# Nanobody mutations against a Rhizobiaceae helix-turn-helix regulator

Target, a helix-turn-helix transcriptional regulator from Rhizobiaceae (possibly a single domain): MENEHALTLWRKSHKPKAVTQAALGKALGISRWYVNRLETGNRTPSFDLAMKIERVTGGEVKARDFAKSEEAEQ

Starting nanobody (VHH): QVQLVESGGGLVQAGGSLRLSCAASGRTSDLLTMGWFRQAPGKERESVAAIWLFDDSTHYADSVKGRFTISRDNSKNTVYLQMNSLKPEDTAVYYCAASISIRPMKEAYMNYWGQGTQVTVSS

Co-folded model of the target and the binder:
């Protein structure tokens, strides 16, 4: 289940226009590729970027949404 | 901590044109959405047009689509509303509004408001 990050869900839920990864990247000052890596879990945002994402999304995507539980149960 | 100042309102004959400007000052770097609302006497304030400042995507109310154009000057924190083919029903106080988040253009979601500028369209 690698495709349902909270940020991905938030972007796709918009009306009348979905927010693309490219558009979100422009709003955040990062590349479209970086947005994709955040959404797939390949990158964890800095504290400053996580706070910016929270503000830009009106509080709907929080810093916790990037703190993946790595329940690497032994 | 953001101030919005509208200008360009006035009296114009039906069929004419006006261009409104909204200059944002203060802590403007966090703004993501700007747009225009209007309120005619005895009516509820309604959204007119909006622009996303990060990619210039635009949205219009059906009643103004094709006649009004929202745009901005990227270097000046200024948003414009070009109003063409004006009708008496466009008579209203026009308000600039702005938000620090990516949200629908609804009154409740705007963080900052201008004082309004009167537009009067005579027949």
């Amino acid at each position: 289940m690698e495709n349902e990050h909270a940020l991905t869900l938030w972007r796709k839920s918009h009306k009348p226009k979905a927010v693309t990864q490219a558009a979100l990247g422009k709003a955040l000052g990062i590349s479209r590729w970086y947005v994709n890596r955040l959404e797939t879990g390949n990158r964890t945002p800095s504290f400053d970027l996580a706070m910016k994402i929270e503000r830009v999304t009106g509080g709907e995507v929080k810093a916790r949404d990037f703190a993946k539980s790595e329940e690497a149960e032994q | 901590q953001v101030q919005l100042v509208e200008s360009g309102g006035g009296l114009v004959q039906a069929g004419g044109s006006l261009r409104l400007s909204c200059a944002a000052s203060g802590r403007t770097s966090d703004l993501l959405t700007m747009g225009w609302f209007r309120q005619a006497p005895g009516k509820e304030r309604e959204s007119v047009a909006a622009i996303w400042l990060f990619d210039d995507s635009t949205h219009y109310a059906d009643s103004v689509k094709g006649r009004f154009t929202i745009s901005r000057d990227n270097s000046k924190n200024t948003v414009y509303l070009q109003m063409n083919s004006l009708k008496p029903e466009d008579t209203a106080v026009y308000y600039c509004a702005a938000s620090i988040s990516i949200r629908p253009m609804k009154e409740a979601y705007m963080n900052y408001w201008g004082q309004g500028t009167q537009v009067t369209v005579s027949s």

The site spans target helix residues W10, A23, K26, A27, R55 and V56 and loop residues H14, V19 and G58. The nanobody's CDR1 rests D30 on target R55 and L32 on V56, while CDR2 sets W52 against V19 and F54 against A23, K26 and A27. In CDR3, I100 meets R55, S101 meets V56, I102 lies on W10 and V56, and R103 hydrogen-bonds to the G58 backbone.

Numbering is sequential along each chain, not by an antibody scheme. All structures and binding changes are computational predictions, not measurements. Each mutant is built on and compared with the working design, the best so far.

## 1. T33->I

T33->I gives a large predicted gain. Neither side chain at this CDR1 position holds a steady target contact, so the effect is presumably indirect, perhaps through firmer packing within the nanobody. Binder S101 gains a hydrogen bond to the target R55 backbone and I102 now packs against target H14, while the W52 contact with target V19 and the R103 bond to target G58 drop out. The mutant becomes the working design.

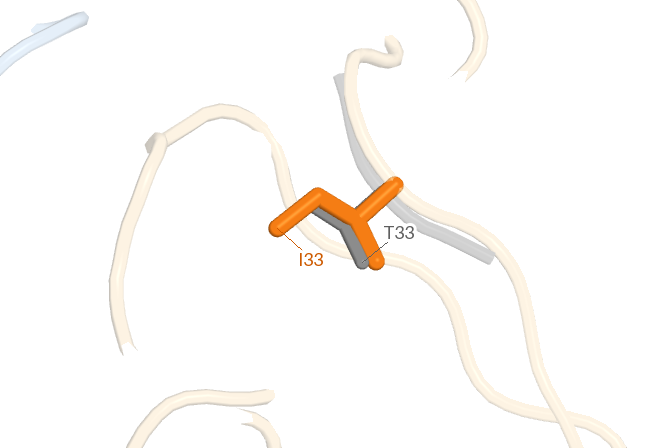
T33->I, with the old side chain gray and the new one orange; target residues, blue in the close-ups, are too distant to be drawn here. Throughout, dashed lines are the polar contacts of just the one model drawn; the discussion ignores those that don't recur across predictions.

## 2. D30->K/S101->A

This pair is predicted to be advantageous. Binder K30 gives up the salt bridge D30 made with target R55, but still packs against that residue and adds a hydrogen bond through its own backbone. A101 loses serine's bond to the R55 backbone and only grazes target R55, V56 and G58. Neither lost interaction appears essential, though the credit cannot be divided between the mutations. Both are carried forward.

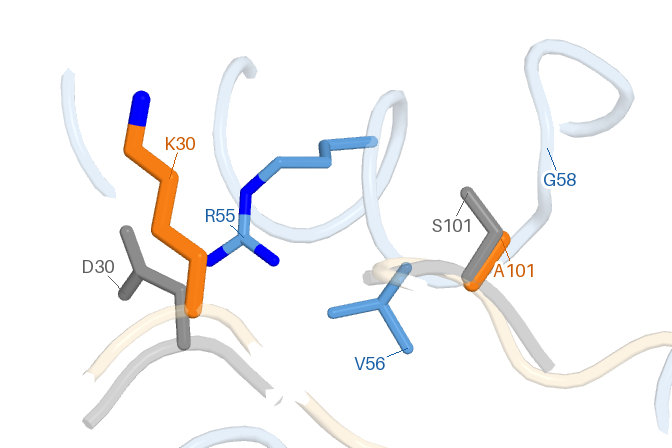
D30->K and S101->A beside target R55, V56 and G58.

## 3. F54->L/R103->H

A large predicted loss follows F54->L/R103->H. In the working design, F54 covers target A23, K26 and A27, and R103 lies against target G58. The mutant has no reliable docked pose, and either shortened side chain could be responsible.

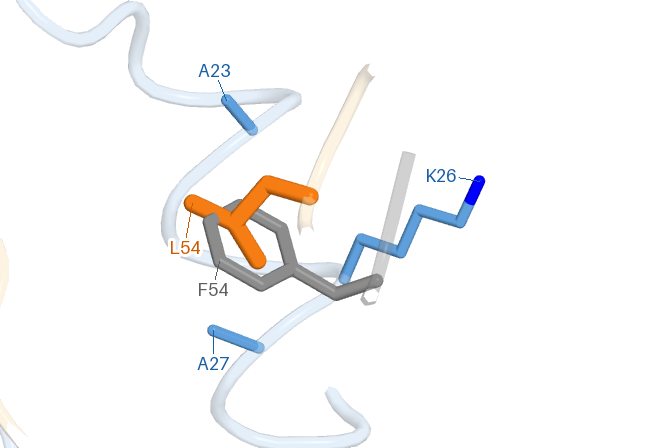
F54->L with target A23, K26 and A27.

## 4. L32->F

L32->F is predicted to be severely damaging. Leucine in CDR1 fits against target V56, whereas the phenylalanine mutant cannot be placed with confidence. Both are hydrophobic, which suggests that the rigid ring is too bulky for this space.

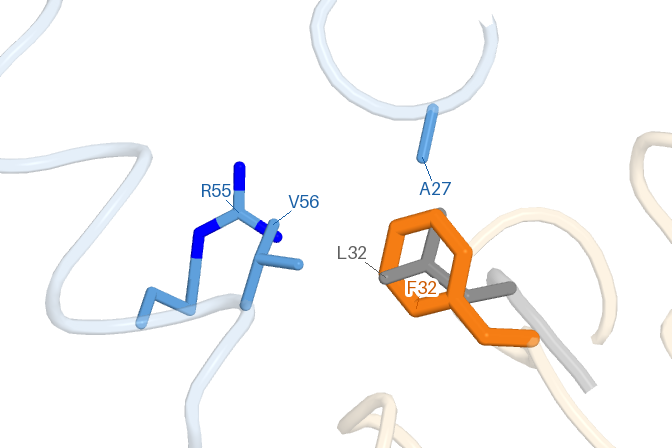
L32->F with target A27, R55 and V56.

## 5. A108->R

A108->R is predicted to be tolerated, with essentially no change. Neither residue at this CDR3 position steadily touches the target, which may explain why a long, charged side chain fits. Binder R103 recovers its hydrogen bond to the target G58 backbone without evident benefit, and the working design keeps A108.

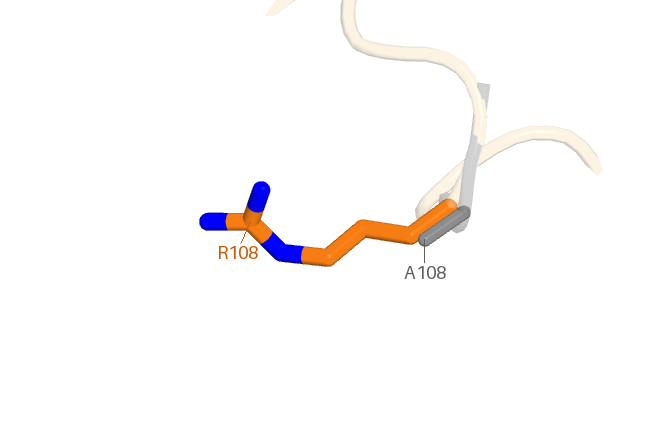
A108->R, with no target residue near enough to be drawn.

## 6. K30->D/D55->Y

Together these mutations bring a large predicted loss. D30 restores the salt bridge to target R55 but lacks K30's backbone hydrogen bond. In CDR2, binder D55 only brushes target A23 and K26; tyrosine packs on A23, while binder I102 loses its contact with target H14. The ring may shift the pose, but its effect is not separable from the reversion.

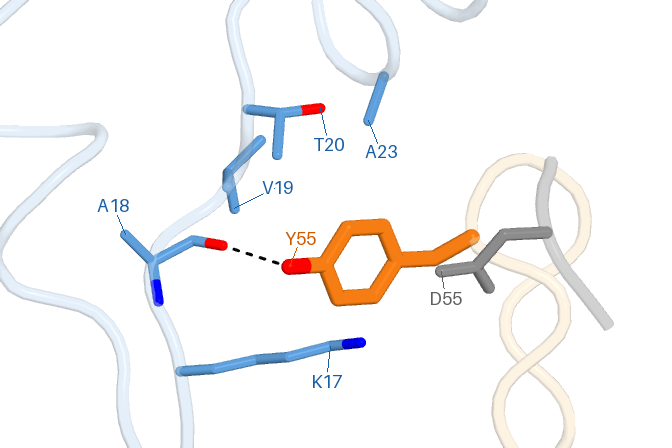
D55->Y near target K17, A18, V19, T20 and A23, with the old binder overlaid on the new pose.

## 7. F54->Y

F54->Y is predicted to be damaging. Tyrosine covers the same target residues as phenylalanine, A23, K26 and A27, so the contacts do not explain the loss. Its hydroxyl may be poorly accommodated on a patch formed largely by alanine methyl groups and the lysine's hydrocarbon stem.

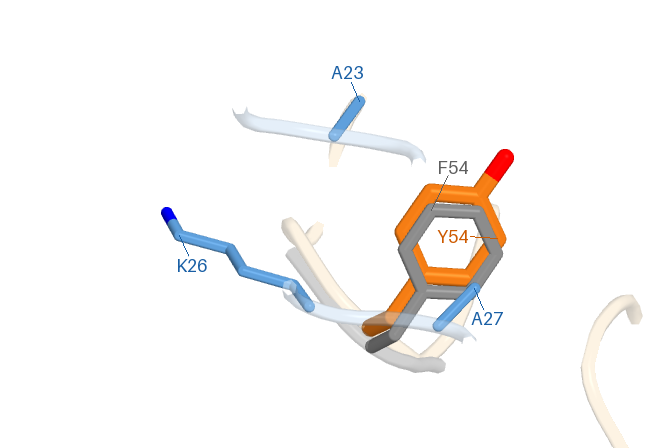
F54->Y against target A23, K26 and A27.

## 8. F54->I

With F54->I, the predicted loss is large. Isoleucine keeps target A23 and A27 but no longer packs against K26, and a new contact between binder W52 and target H14 does not compensate. Taken with the tyrosine mutant, this suggests that the helix face suits a broad, flat, wholly nonpolar ring.

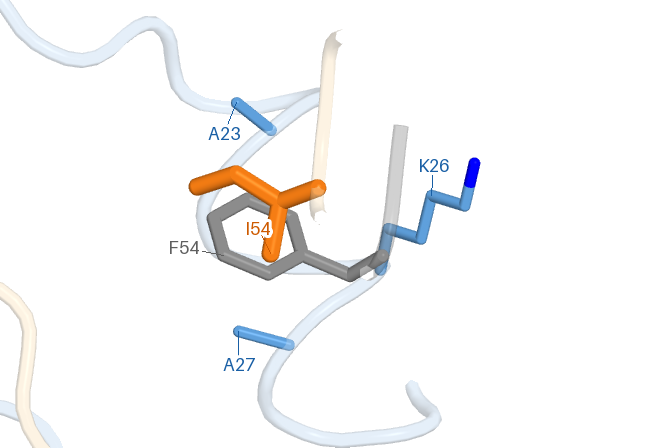
F54->I against target A23, K26 and A27.

## 9. I102->W/R103->L

This CDR3 pair is predicted to be strongly damaging. I102 normally nestles among target W10, H14 and V56 and forms a backbone-to-backbone hydrogen bond with V56, while R103 rests on target G58. No credible pose emerges for the mutant. Tryptophan may overfill the pocket, although the loss of arginine could equally be the cause.

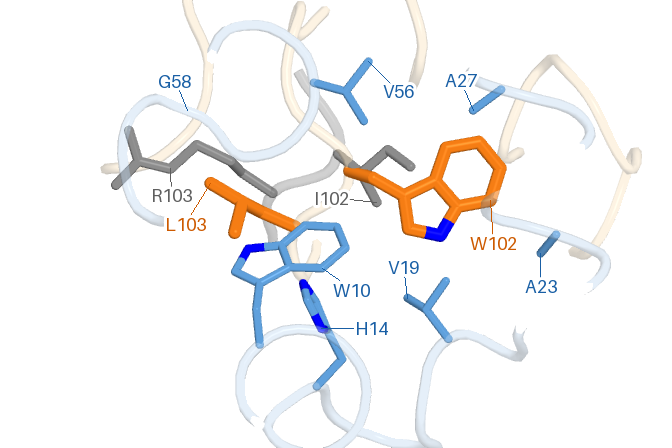
I102->W and R103->L with target W10, H14, V19, A23, A27, V56 and G58.

## 10. W52->R/R103->L

W52->R/R103->L produces a large predicted loss. The working design has W52 packed against target V19, whereas arginine only skims H14, K17, A18 and V19. Binder L103 makes glancing contact with target T57 and G58. Binder K30 stops packing on target R55, although the I102 backbone gains a hydrogen bond to target H14. The interface appears looser, but neither mutation can be singled out.

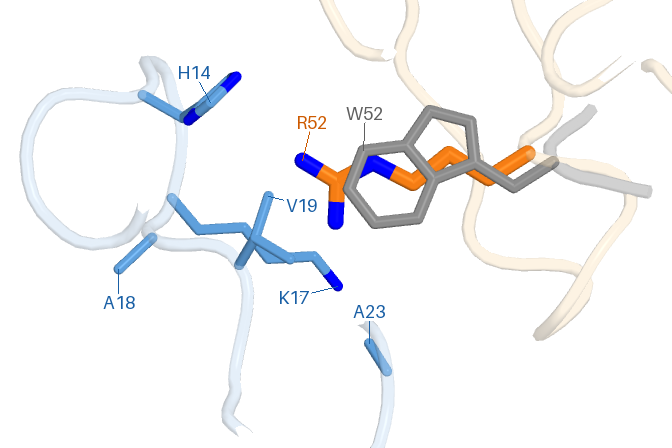
W52->R near target H14, K17, A18, V19 and A23.

## 11. R103->L

On its own, R103->L is predicted to be highly damaging. Leucine still packs on target G58, and the binder I102 backbone gains a bond to target H14, so the contacts offer little explanation. Arginine's length or positive charge may matter near target E60, though no salt bridge is seen. This mutation could account for the losses in mutants 9 and 10, leaving the effects of I102->W and W52->R unresolved.

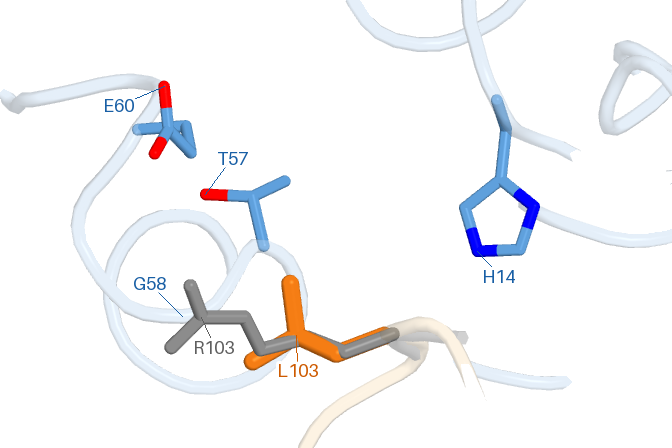
R103->L with target H14, T57, G58 and E60.

## 12. I102->L

A large loss is predicted for I102->L. Leucine retains packing on target W10 and V56 and the backbone bond with V56, but exchanges packing on H14 for a hydrogen bond from its own backbone. Since the residues are isomers, the pocket probably discriminates by shape, preferring isoleucine's branch close to the main chain.

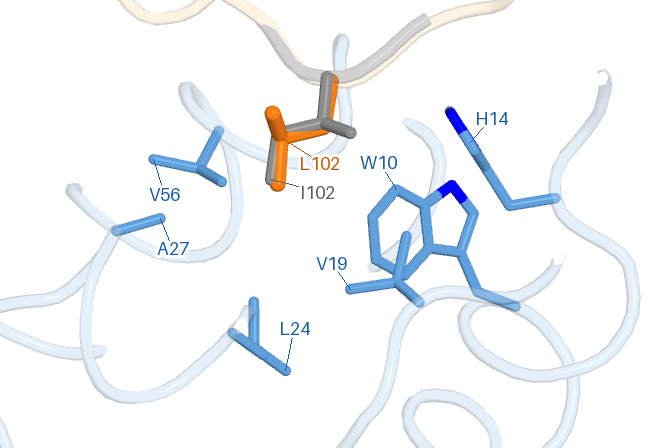
I102->L among target W10, H14, V19, L24, A27 and V56.

## 13. P104->Q

P104->Q comes with a predicted loss. Proline only grazes target H14 and K15, while glutamine packs against K15. The added contact may be outweighed by the loss of proline's rigidity, which could help hold the preceding CDR3 residues in place.

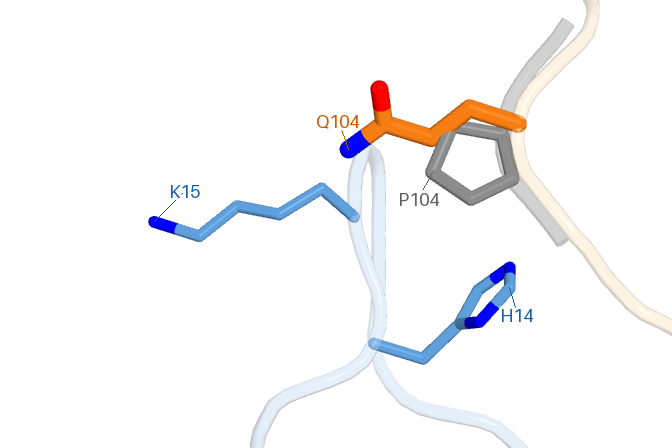
P104->Q beside target H14 and K15.

## 14. I102->A

I102->A is predicted to be severely damaging, and the mutant finds no dependable pose. A methyl group presumably cannot fill the space isoleucine occupies among target W10, H14 and V56. Alongside the leucine mutant, this points to a need for both volume and shape.

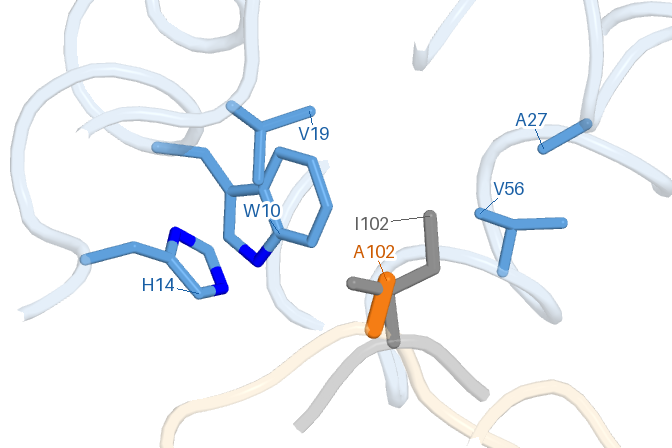
I102->A with target W10, H14, V19, A27 and V56.

## 15. I100->L

Predicted binding is about unchanged by I100->L. Isoleucine packs on target R55 and hydrogen-bonds to it through the binder backbone, whereas leucine makes only light contact. Those interactions therefore seem dispensable when a similar hydrophobic residue takes the position. The working design retains I100.

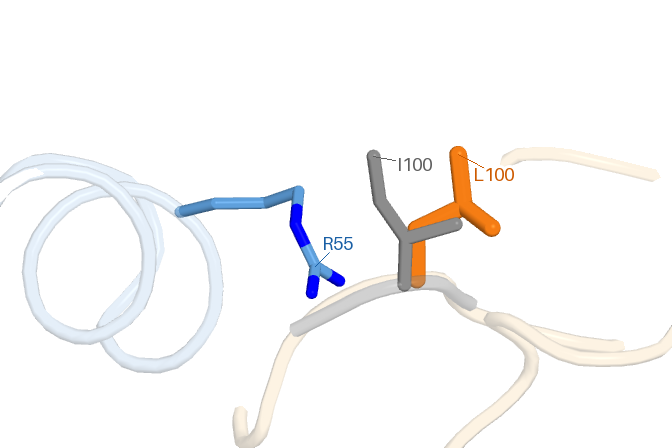
I100->L beside target R55.

## 16. D55->P

For D55->P, a large loss is predicted. Binder D55 lies at the fringe of target A23 and K26, and proline packs more closely on A23. As with tyrosine in mutant 6, that extra contact accompanies a poorer result. Aspartate may support the CDR2 turn or complement the nearby lysine's charge, and both replacements would forfeit such a role.

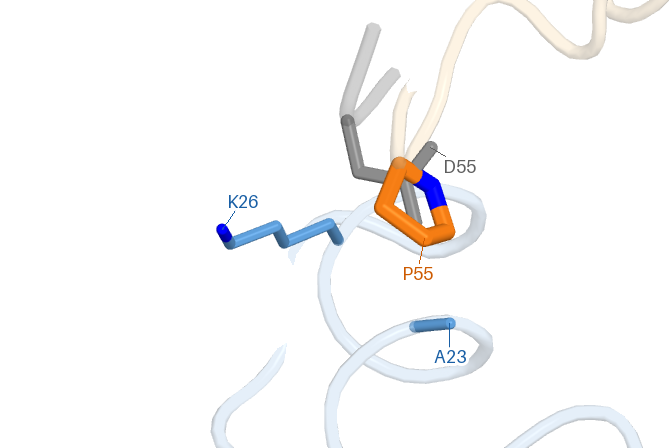
D55->P near target A23 and K26.

## 17. I100->T/A101->S

The combination is predicted to be damaging. Binder T100 keeps the backbone hydrogen bond to target R55 but loses isoleucine's packing, while S101 packs on target V56, which alanine only brushed. Leucine at position 100 was tolerated with little contact, so added polarity is a likelier cause than lost packing. Which position is responsible remains open.

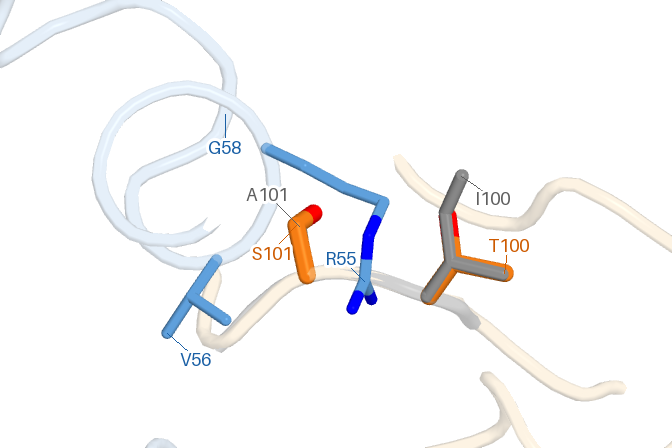
I100->T and A101->S with target R55, V56 and G58.

## 18. A101->P

A101->P leads to a large predicted loss. Alanine sits lightly against target R55, V56 and G58, and with proline the complex cannot be modelled confidently. The ring removes a backbone NH and restricts the chain, which may distort CDR3 just where binder I102 bonds to target V56.

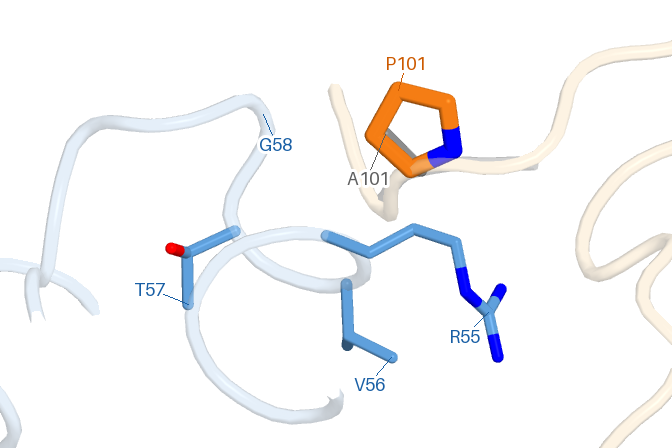
A101->P near target R55, V56, T57 and G58, with the mutant overlaid on the earlier design's pose.

## 19. R103->F

R103->F is predicted to be strongly damaging. Arginine lies along target G58, but the phenylalanine mutant has no convincing pose. Together with the leucine result, this suggests that hydrophobic bulk cannot stand in for a flexible, charged side chain here.

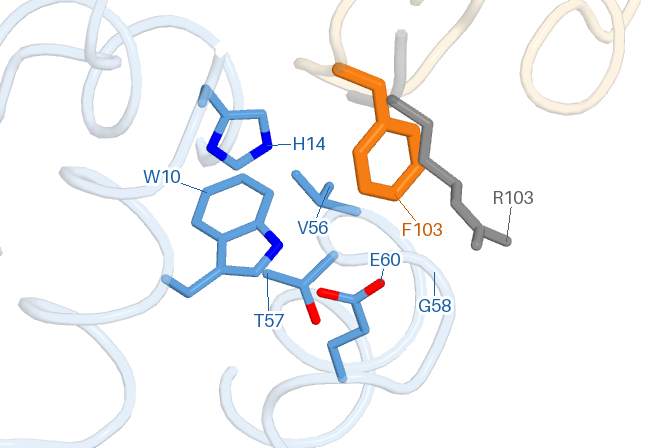
R103->F with target W10, H14, V56, T57, G58 and E60.

## Final design and target preferences

The best design is mutant 2, which carries D30->K/T33->I/S101->A. It shows a large predicted gain over the start, with a moderately confident modelled interface.

Final sequence: QVQLVESGGGLVQAGGSLRLSCAASGRTSKLLIMGWFRQAPGKERESVAAIWLFDDSTHYADSVKGRFTISRDNSKNTVYLQMNSLKPEDTAVYYCAASIAIRPMKEAYMNYWGQGTQVTVSS

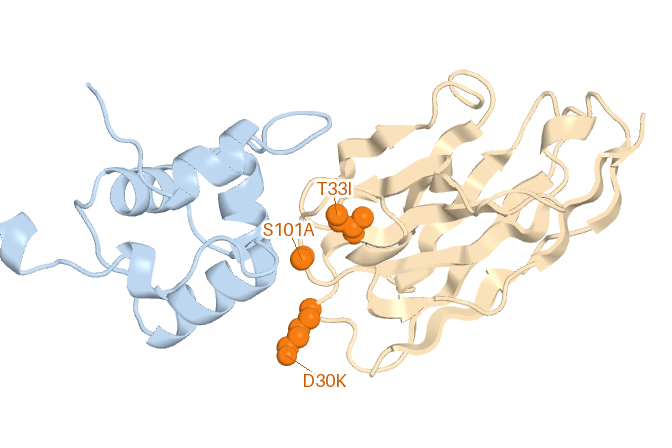
The final complex, with the target pale blue, the binder pale orange and side chains that differ from the start as orange spheres.

The predictions favor closely fitted hydrophobic residues at the center of the interface: binder I102 among target W10, H14 and V56, L32 against V56, and F54 across A23, K26 and A27. Binder W52 covers target V19, though its importance is not isolated. Beside target G58, they favor arginine at binder position 103.

Near target R55, the predictions favor K30 and A101 as a pair and accept isoleucine or leucine at position 100; a salt bridge to R55 appears unnecessary. They also favor I33, D55 and P104 in the binder, which touch the target little or not at all and may shape the loops.

The changes to avoid, on these predictions, are a smaller or differently branched residue at binder position 102, an aromatic ring at 32, a hydroxyl or aliphatic replacement at 54, hydrophobic residues at 103, and proline at 55 or 101.